Q: The target is a KNR4-like cell wall assembly/cell proliferation coordinating protein from Leptonema illini.

Target sequence: MGYPMRWTSQFSAVDKLQIIEIEETLGVVFPKDFSDILRQYPLGSSEDEVIDFGQFKEKVFAGLLNVGEPDDLITVAKSMGDALPENTVPFGTDPFGNLFCFRWMNSGEPQVVYWDHETYGRTEDIEKSIFFVAASWKEFLSKLYTPA

Starting binder: MSERLLEVIARYLVREQDKSPRLKELIEEAGGDPRKIMRYVIESGEVPFEPKTERDIRKVLNS

Predicted structure:
């Protein structure tokens, strides 16, 4: 296989206990591979930055949310309130205020979904603002690419 | 953020320009140049980019 994807962050790595606090506060357990990346690269950017899914082409994955300010993962999750379905937690952003989220459909590993703020503003059915991206964190990463 | 990603964002704004007359004016003034599009758009405040993205764009524009 190739080399692991590279990440960068302007923030220092955080303690595993800070990730556990996030999980306890939000009532979820993140995939281990995601937790390892988040703690090492808070508010981090991946080397591969673009993804296609469903109707969306060349959507930008702008990076991870933070552990602490700015763009703290807990703060963003709480600010969304009822705009997100149950068991849906944002982990990353695009350039325009849309969100990449984990969504747990069962007790297993979460899928990755995309929340579109423009669609949300035009409908009362919040499920219409949610679009499937990938079946897992690993699949999400495998779908990212560098634009030509 | 790479120069190529800046170009991806600029292409997206070009595709969406008809949704905002002000955005269309900025793009026309830039003459299709992705760096000029992004500079004019950032300076105008017409597009409310997420803070991280705005910082990243400014870093690329200033390199």
């Amino acid at each position: 296989m190739g080399y692991p994807m590279r990440w960068t962050s302007q923030f220092s790595a955080v303690d595993k206990l800070q990730i556990i606090e996030i999980e306890e506060t939000l009532g979820v357990v993140f995939p281990k591979d995601f937790s390892d990346i988040l703690r090492q690269y808070p508010l981090g950017s991946s080397e591969d930055e673009v993804i296609d899914f469903g109707q969306f082409k060349e959507k930008v994955f702008a990076g991870l949310l933070n552990v602490g300010e700015p763009d703290d993962l807990i703060t963003v999750a709480k600010s969304m309130g009822d705009a997100l379905p149950e068991n849906t937690v944002p982990f990353g952003t695009d350039p325009f205020g849309n969100l990449f989220c984990f969504r747990w459909m069962n007790s297993g590993e979460p899928q990755v979904v995309y929340w579109d703020h423009e669609t949300y503003g035009r409908t009362e059915d919040i499920e219409k603002s949610i679009f499937f991206v990938a079946a897992s964190w690993k699949e999400f990463l495998s779908k990212l690419y560098t634009p030509a | 953020m790479s120069e190529r990603l800046l170009e991806v964002i600029a292409r997206y704004l070009v595709r969406e320009q008809d949704k905002s007359p002000r955005l269309k004016e900025l793009i026309e003034e830039a003459g299709g140049d992705p760096r000029k599009i992004m500079r004019y758009v950032i300076e105008s405040g017409e597009v409310p980019f997420e803070p991280k993205t705005e910082r990243d764009i400014r870093k690329v524009l200033n390199s």

A: All structures and binding outcomes here are computed, not measured.

Q: In the binder, Arg11 forms a salt bridge with target Glu58, Arg15 has no steady partner, and Lys52 touches target Leu43 and hydrogen-bonds to target Ser45 and the Ala62 backbone. Does R11K/R15K/K52L tighten or loosen binding?

A: It loosens it greatly, by prediction, leaving no reliable placement. Leucine cannot make Lys52's hydrogen bonds, though any of these changes could contribute.

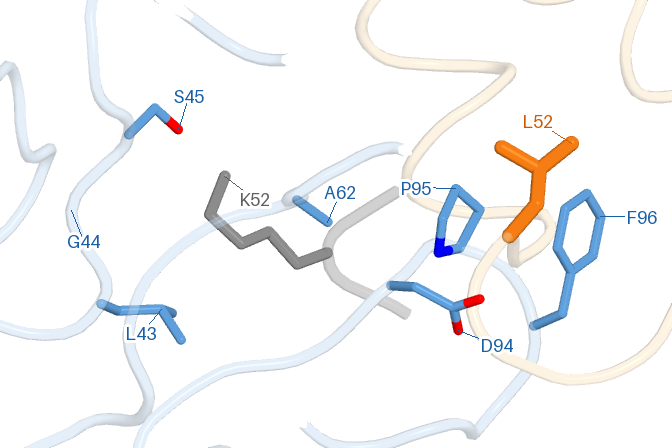
K52L is overlaid on the earlier pose near target Leu43, Ser45 and Ala62, with the old side chain gray, the new orange and target residues blue. Here and below, any dashes link polar atoms that lie close in one sampled model; the description keeps to bonds found in a majority of the models.

Q: Binder Lys19 only grazes target Glu118. Is binding stronger or weaker with K19I?

A: Much weaker in the model, with no dependable pose. Lost charge attraction may matter, but so faint a contact hardly explains it.

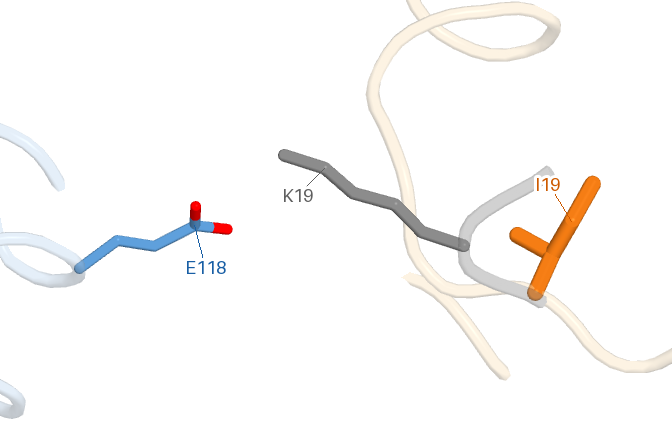
K19I is overlaid on the earlier pose beside target Glu118.

Q: R11P/R15E replaces the arginine paired with target Glu58 and the unpaired one. Is the binder less effective?

A: Yes, predicted far less effective, and its position becomes uncertain. Proline probably disturbs the first helix, and glutamate may repel target Glu58.

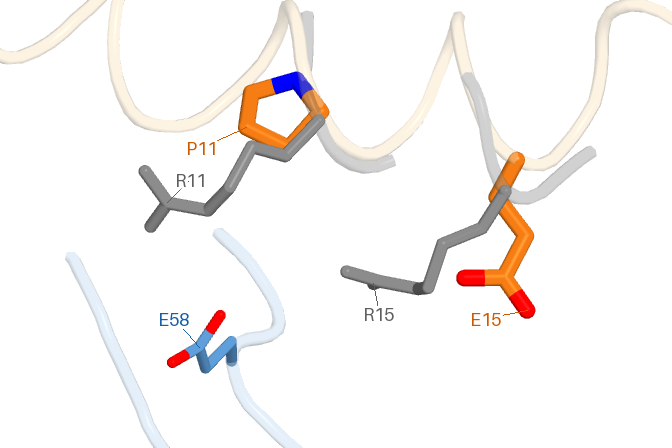
R11P/R15E is shown with target Glu58.

Q: Binder Leu13 rests against target Phe96. Claim: L13Q binds better. Agree or disagree?

A: Disagree; predicted binding is far worse, with no settled pose. A polar amide likely suits that aromatic ring poorly.

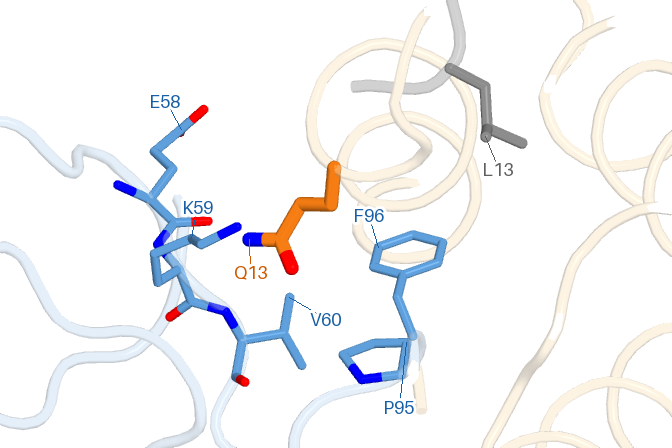
L13Q is overlaid on the earlier pose near target Val60 and Phe96.

Q: S2D/E50S/K52F alters binder Ser2, which brushes target Glu49, along with Lys52 and Glu50. The latter lies against target Pro95 and Gly97, hydrogen-bonding to both backbones. Is this variant predicted to be better?

A: No, far worse, and it cannot be placed reliably. Losing binder Lys52's hydrogen bonds is one possible cause.

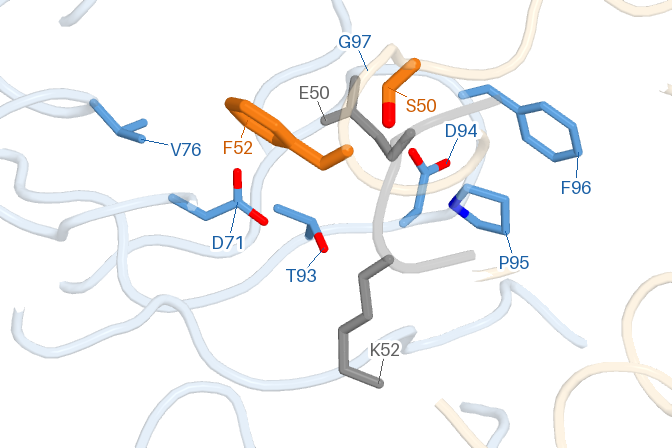
E50S/K52F is shown with target Pro95, Phe96 and Gly97.

Q: E50Q changes only that glutamate beside target Pro95 and Gly97. Is it worse than the start?

A: No, it is predicted better and becomes the baseline. Binder Gln50 keeps the backbone bond to target Pro95 and touches target Pro95, Phe96 and Gly97, though the Gly97 hydrogen bond goes. Shedding negative charge near target Asp94 may help.

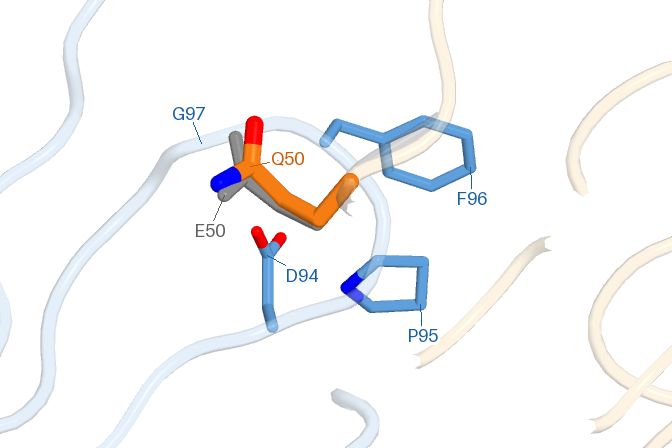
E50Q is shown with target Asp94 through Gly97.

Q: Binder Arg4 hydrogen-bonds to target Pro147's backbone, and binder Val8 meets target Glu58 and Pro147. Does R4A/V8R/K52F, which also removes the lysine at target Ser45, tighten or loosen binding?

A: It loosens it sharply in the prediction, with no trustworthy pose. Arginine may crowd valine's space, while the other changes sacrifice hydrogen bonds.

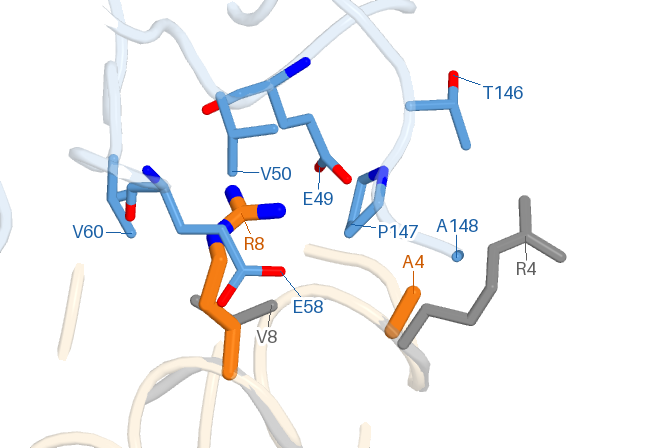
R4A/V8R is overlaid on the earlier pose near target Glu58 and Pro147.

Q: Binder Ile9 touches target Pro95, and binder Arg11 pairs with target Glu58. Is I9L/R11K stronger or weaker?

A: Weaker, as modelled. Binder Lys11 keeps the salt bridge and Leu9 reaches target Pro95 and Phe96, but binder Leu13 leaves that ring. The new leucine may displace its neighbor.

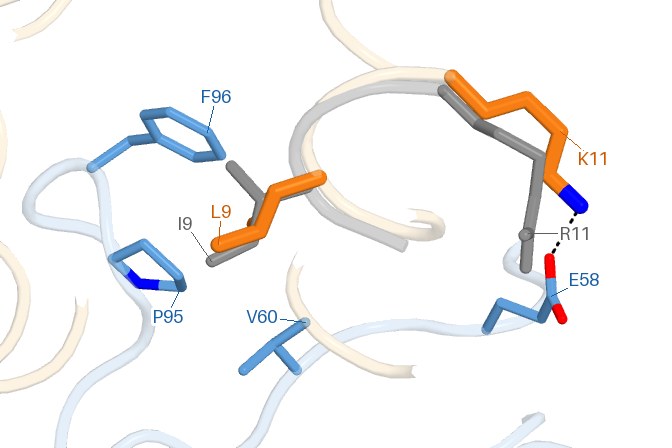
I9L/R11K is shown with target Glu58, Pro95 and Phe96.

Q: R4K/Y12E/I42V replaces binder Arg4 at target Pro147, Tyr12 on target Phe96, and Ile42, which has no steady target contact. Does it make the binder less effective?

A: No, predicted more effective, so it is the new baseline. Binder Glu12 still touches target Phe96 and forms a salt bridge with target Lys59, despite target Asp94 nearby. Binder Lys4 bonds to target Ala148's backbone, and binder Arg15 engages target Glu58 and the Lys57 backbone. The new charge pairs plausibly help, but no change is isolated.

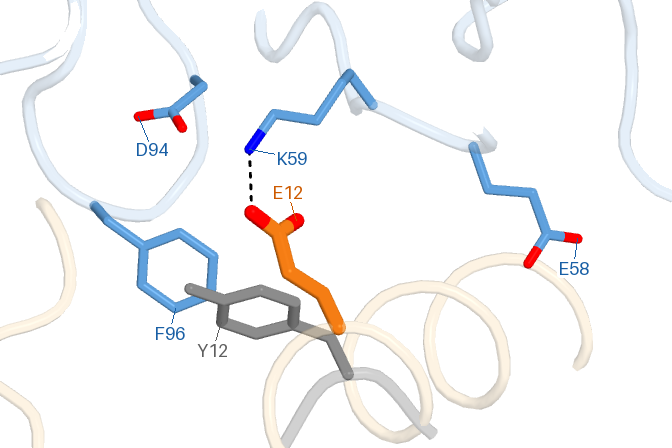
Y12E is shown with target Lys59, Asp94 and Phe96.

Q: Binder Pro48 skims target Phe96. Claim: P48G beats the baseline. Agree or disagree?

A: Disagree; it is predicted about equal and is not kept. Glycine skims target Pro95 and Phe96, and binder Lys52 loses its bond to target Ala62. The proline seems to contribute little.

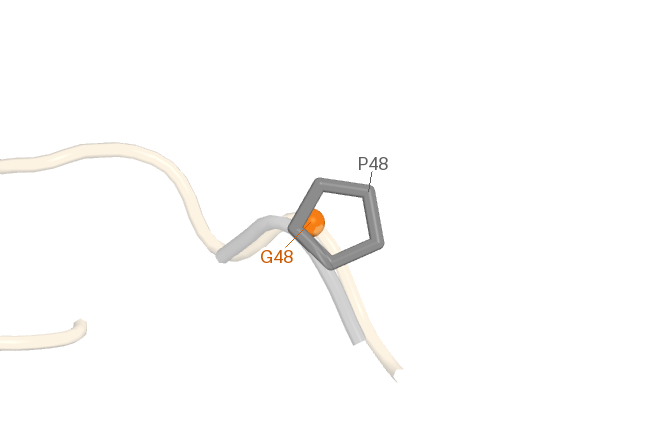
P48G is shown with no target residue close enough to draw.

Q: I9V/R15V changes the isoleucine on target Pro95 and the arginine now holding target Lys57 and Glu58. Is it predicted to bind better?

A: No, worse. Binder Val9 touches target Phe96 instead, and binder Val15 finds no steady partner. The lost contacts may outweigh gains elsewhere, including a hydrogen bond from binder Ser2 to target Glu49.

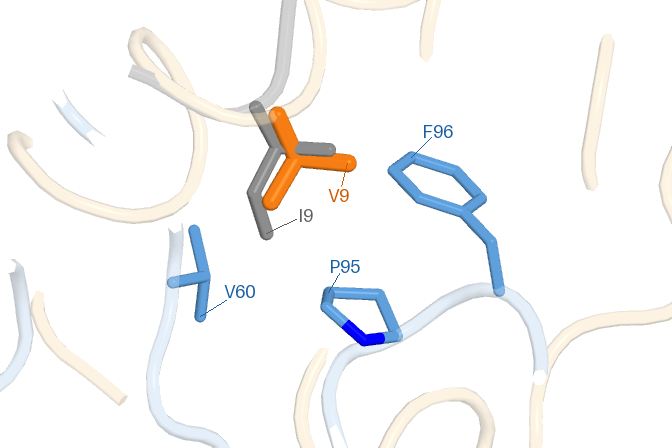
I9V is shown with target Val60, Pro95 and Phe96.

Q: In the binder, Glu12 pairs with target Lys59, Lys19 grazes target Glu118, and Thr53 touches target Pro95. Is E12R/K19R/T53I worse than the baseline?

A: Yes, predicted far worse. Binder Arg12 and Arg19 form salt bridges with target Asp94 and Glu118 respectively, and binder Ile53 adds contact with target Ala62. However, Arg12 puts positive charge beside target Lys59, a likely penalty.

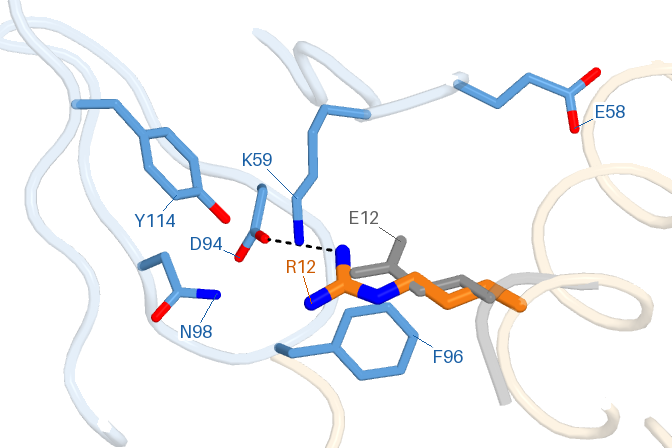
E12R is shown with target Lys59, Asp94 and Phe96.

Q: L13M/R15E/Q50I alters the leucine on target Phe96, the arginine at target Glu58, and the glutamine on target Pro95 and Gly97. Is binding tightened or loosened?

A: Loosened, the model suggests. Methionine keeps the ring contact, and isoleucine keeps the backbone bond but leaves target Gly97. Binder Glu15 loses the arginine's partners, so poorer charge matching may contribute.

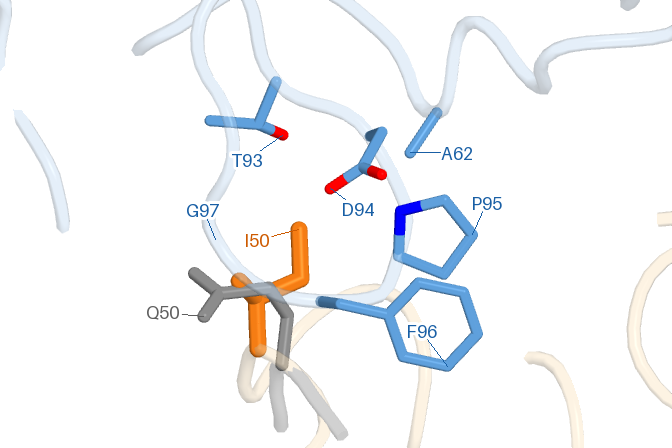
Q50I is shown with target Pro95 and Gly97.

Q: Binder Leu5 sits against target Glu49 and Val60. With L5Y/L13K/Q50R, which also changes the residues on target Phe96 and Pro95, is binding stronger or weaker?

A: Far weaker, as computed. Binder Tyr5 trades target Val60 for Val50, Pro147 and the Glu47 backbone, while binder Arg50 gains a salt bridge with target Asp71. Binder Lys13 still meets target Phe96, where charge is probably unwelcome, in keeping with L13Q.

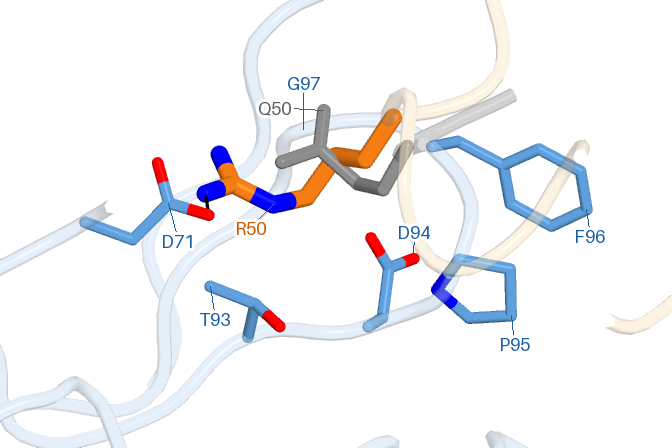
Q50R is shown with target Asp71, Thr93 and Pro95.

Q: Does P48K, at the proline skimming target Phe96, render the binder less effective?

A: No, it is predicted about equally effective, and the baseline stands. Lysine only brushes target Pro95 and Phe96, so this position seems tolerant.

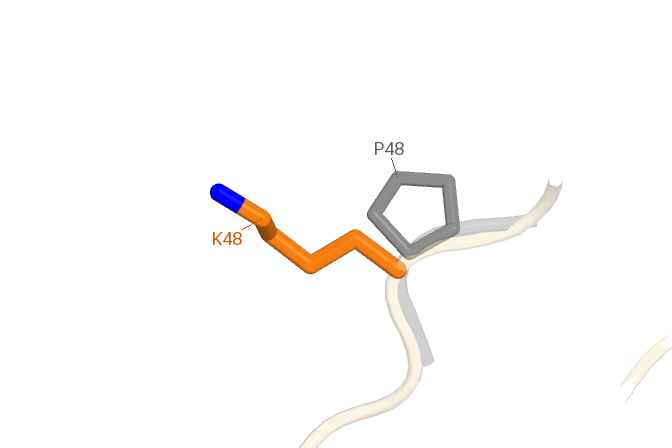
P48K is shown with no target residue in drawing range.

Q: E12R/Q50S/T53V replaces the partner of target Lys59 and two residues on target Pro95. Claim: it binds better. Agree or disagree?

A: Disagree; it is predicted far worse. Binder Val53 stays on target Pro95, but binder Ser50 has no steady contact, and binder Arg12 again sits by target Lys59. Repulsion and a detached loop could both hurt.

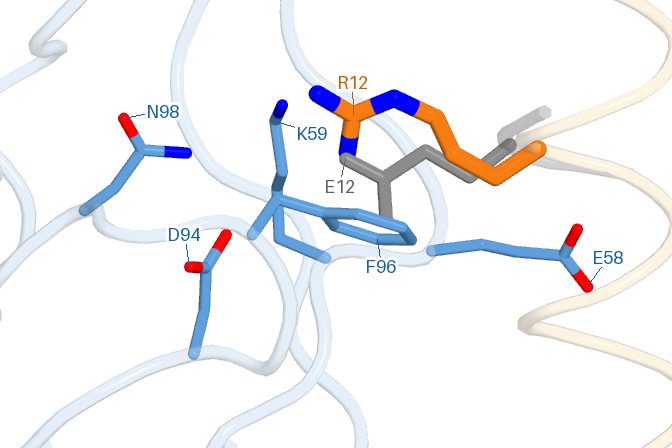
E12R is shown with target Glu58, Lys59 and Phe96.

Q: L5V/T53S shrinks the leucine on target Glu49 and Val60 and the threonine on target Pro95. Is it predicted to be the better binder?

A: Yes, and it becomes the baseline. Both smaller residues keep those partners, binder Val8 gains target Val60, and binder Lys52 regains target Leu43, although binder Lys4 and Arg15 lose some contact. Less bulk may let the helices settle closer.

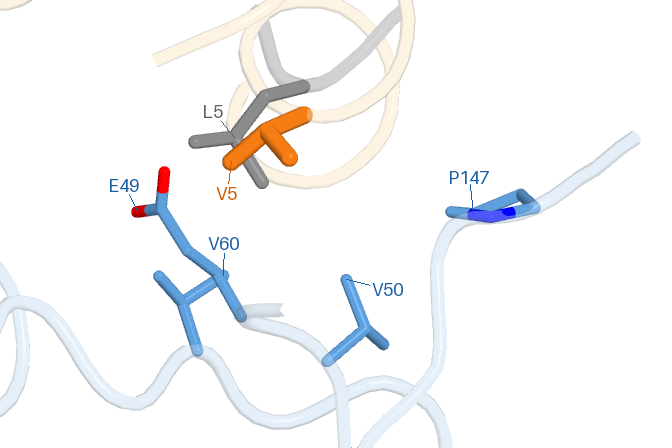
L5V is shown with target Glu49 and Val60.

Q: E12R/K52Q swaps the glutamate at target Lys59 and the lysine at target Leu43, Ser45 and Ala62. Is it worse than the baseline?

A: Yes, predicted much worse. Binder Gln52 bonds to target Leu43's backbone but loses target Ser45 and Ala62. Binder Arg12 pairs with target Asp94 yet remains near target Lys59. Either change could be costly.

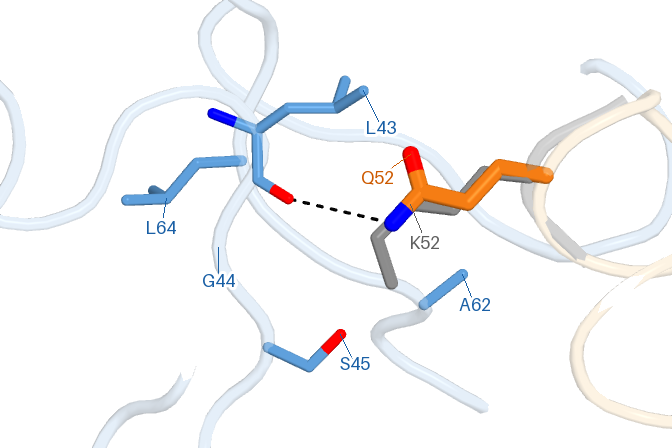
K52Q is shown with target Leu43, Ser45 and Ala62.

Q: In the binder, Lys4 touches target Ala148, Val5 meets target Glu49 and Val60, and Glu12 pairs with target Lys59. Does restoring the originals with K4R/V5L/E12Y tighten or loosen binding?

A: It loosens it, by prediction. Arginine moves to target Pro147, leucine keeps valine's partners, and tyrosine touches target Phe96 without the salt bridge. That loss, and binder Val8 leaving target Val60, may explain it.

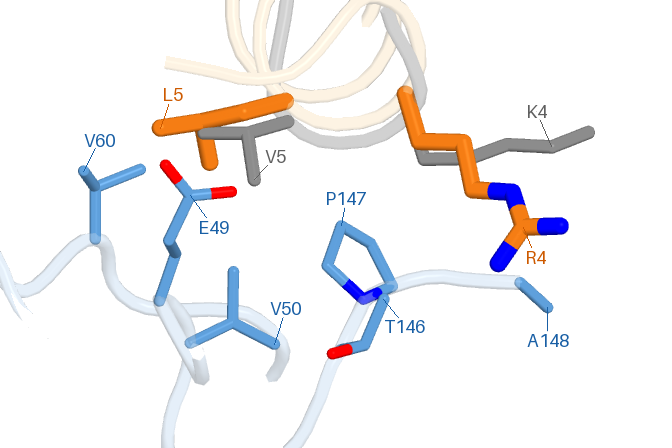
K4R/V5L is shown with target Glu49, Val60 and Pro147.

Q: Which design is best overall?

A: The one carrying R4K/L5V/Y12E/I42V/E50Q/T53S, predicted to bind far better than the start, with a confidently modelled interface.

Final binder: MSEKVLEVIARELVREQDKSPRLKELIEEAGGDPRKIMRYVVESGEVPFQPKSERDIRKVLNS

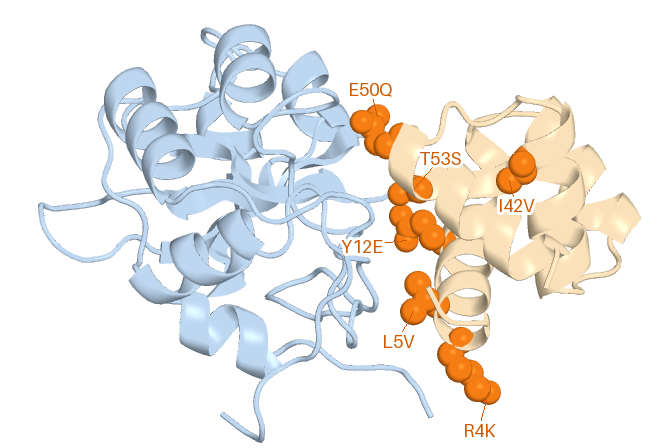
The final complex shows the target in pale blue and the binder in pale orange, with changed side chains as orange spheres.

Q: What does this target want from a binder?

A: The predictions favor a hydrophobic cover for target Pro95 and Phe96, supplied by binder Ile9, Leu13, Val47 and Phe49, with compact valines at binder positions 5 and 8 against target Val60. Around that core they favor matched charges: binder Arg11, Glu12 and Lys19 opposite target Glu58, Lys59 and Glu118. Neutral binder Gln50 and small Ser53 suit target Pro95, while binder Lys52 supplies hydrogen bonds to target Ser45 and Ala62.

They disfavor a polar residue at binder position 13 and isoleucine at 19. Arginine at 12 and replacing binder Arg11, Arg15 or Lys52 also look unfavorable, though that evidence comes only from combined changes.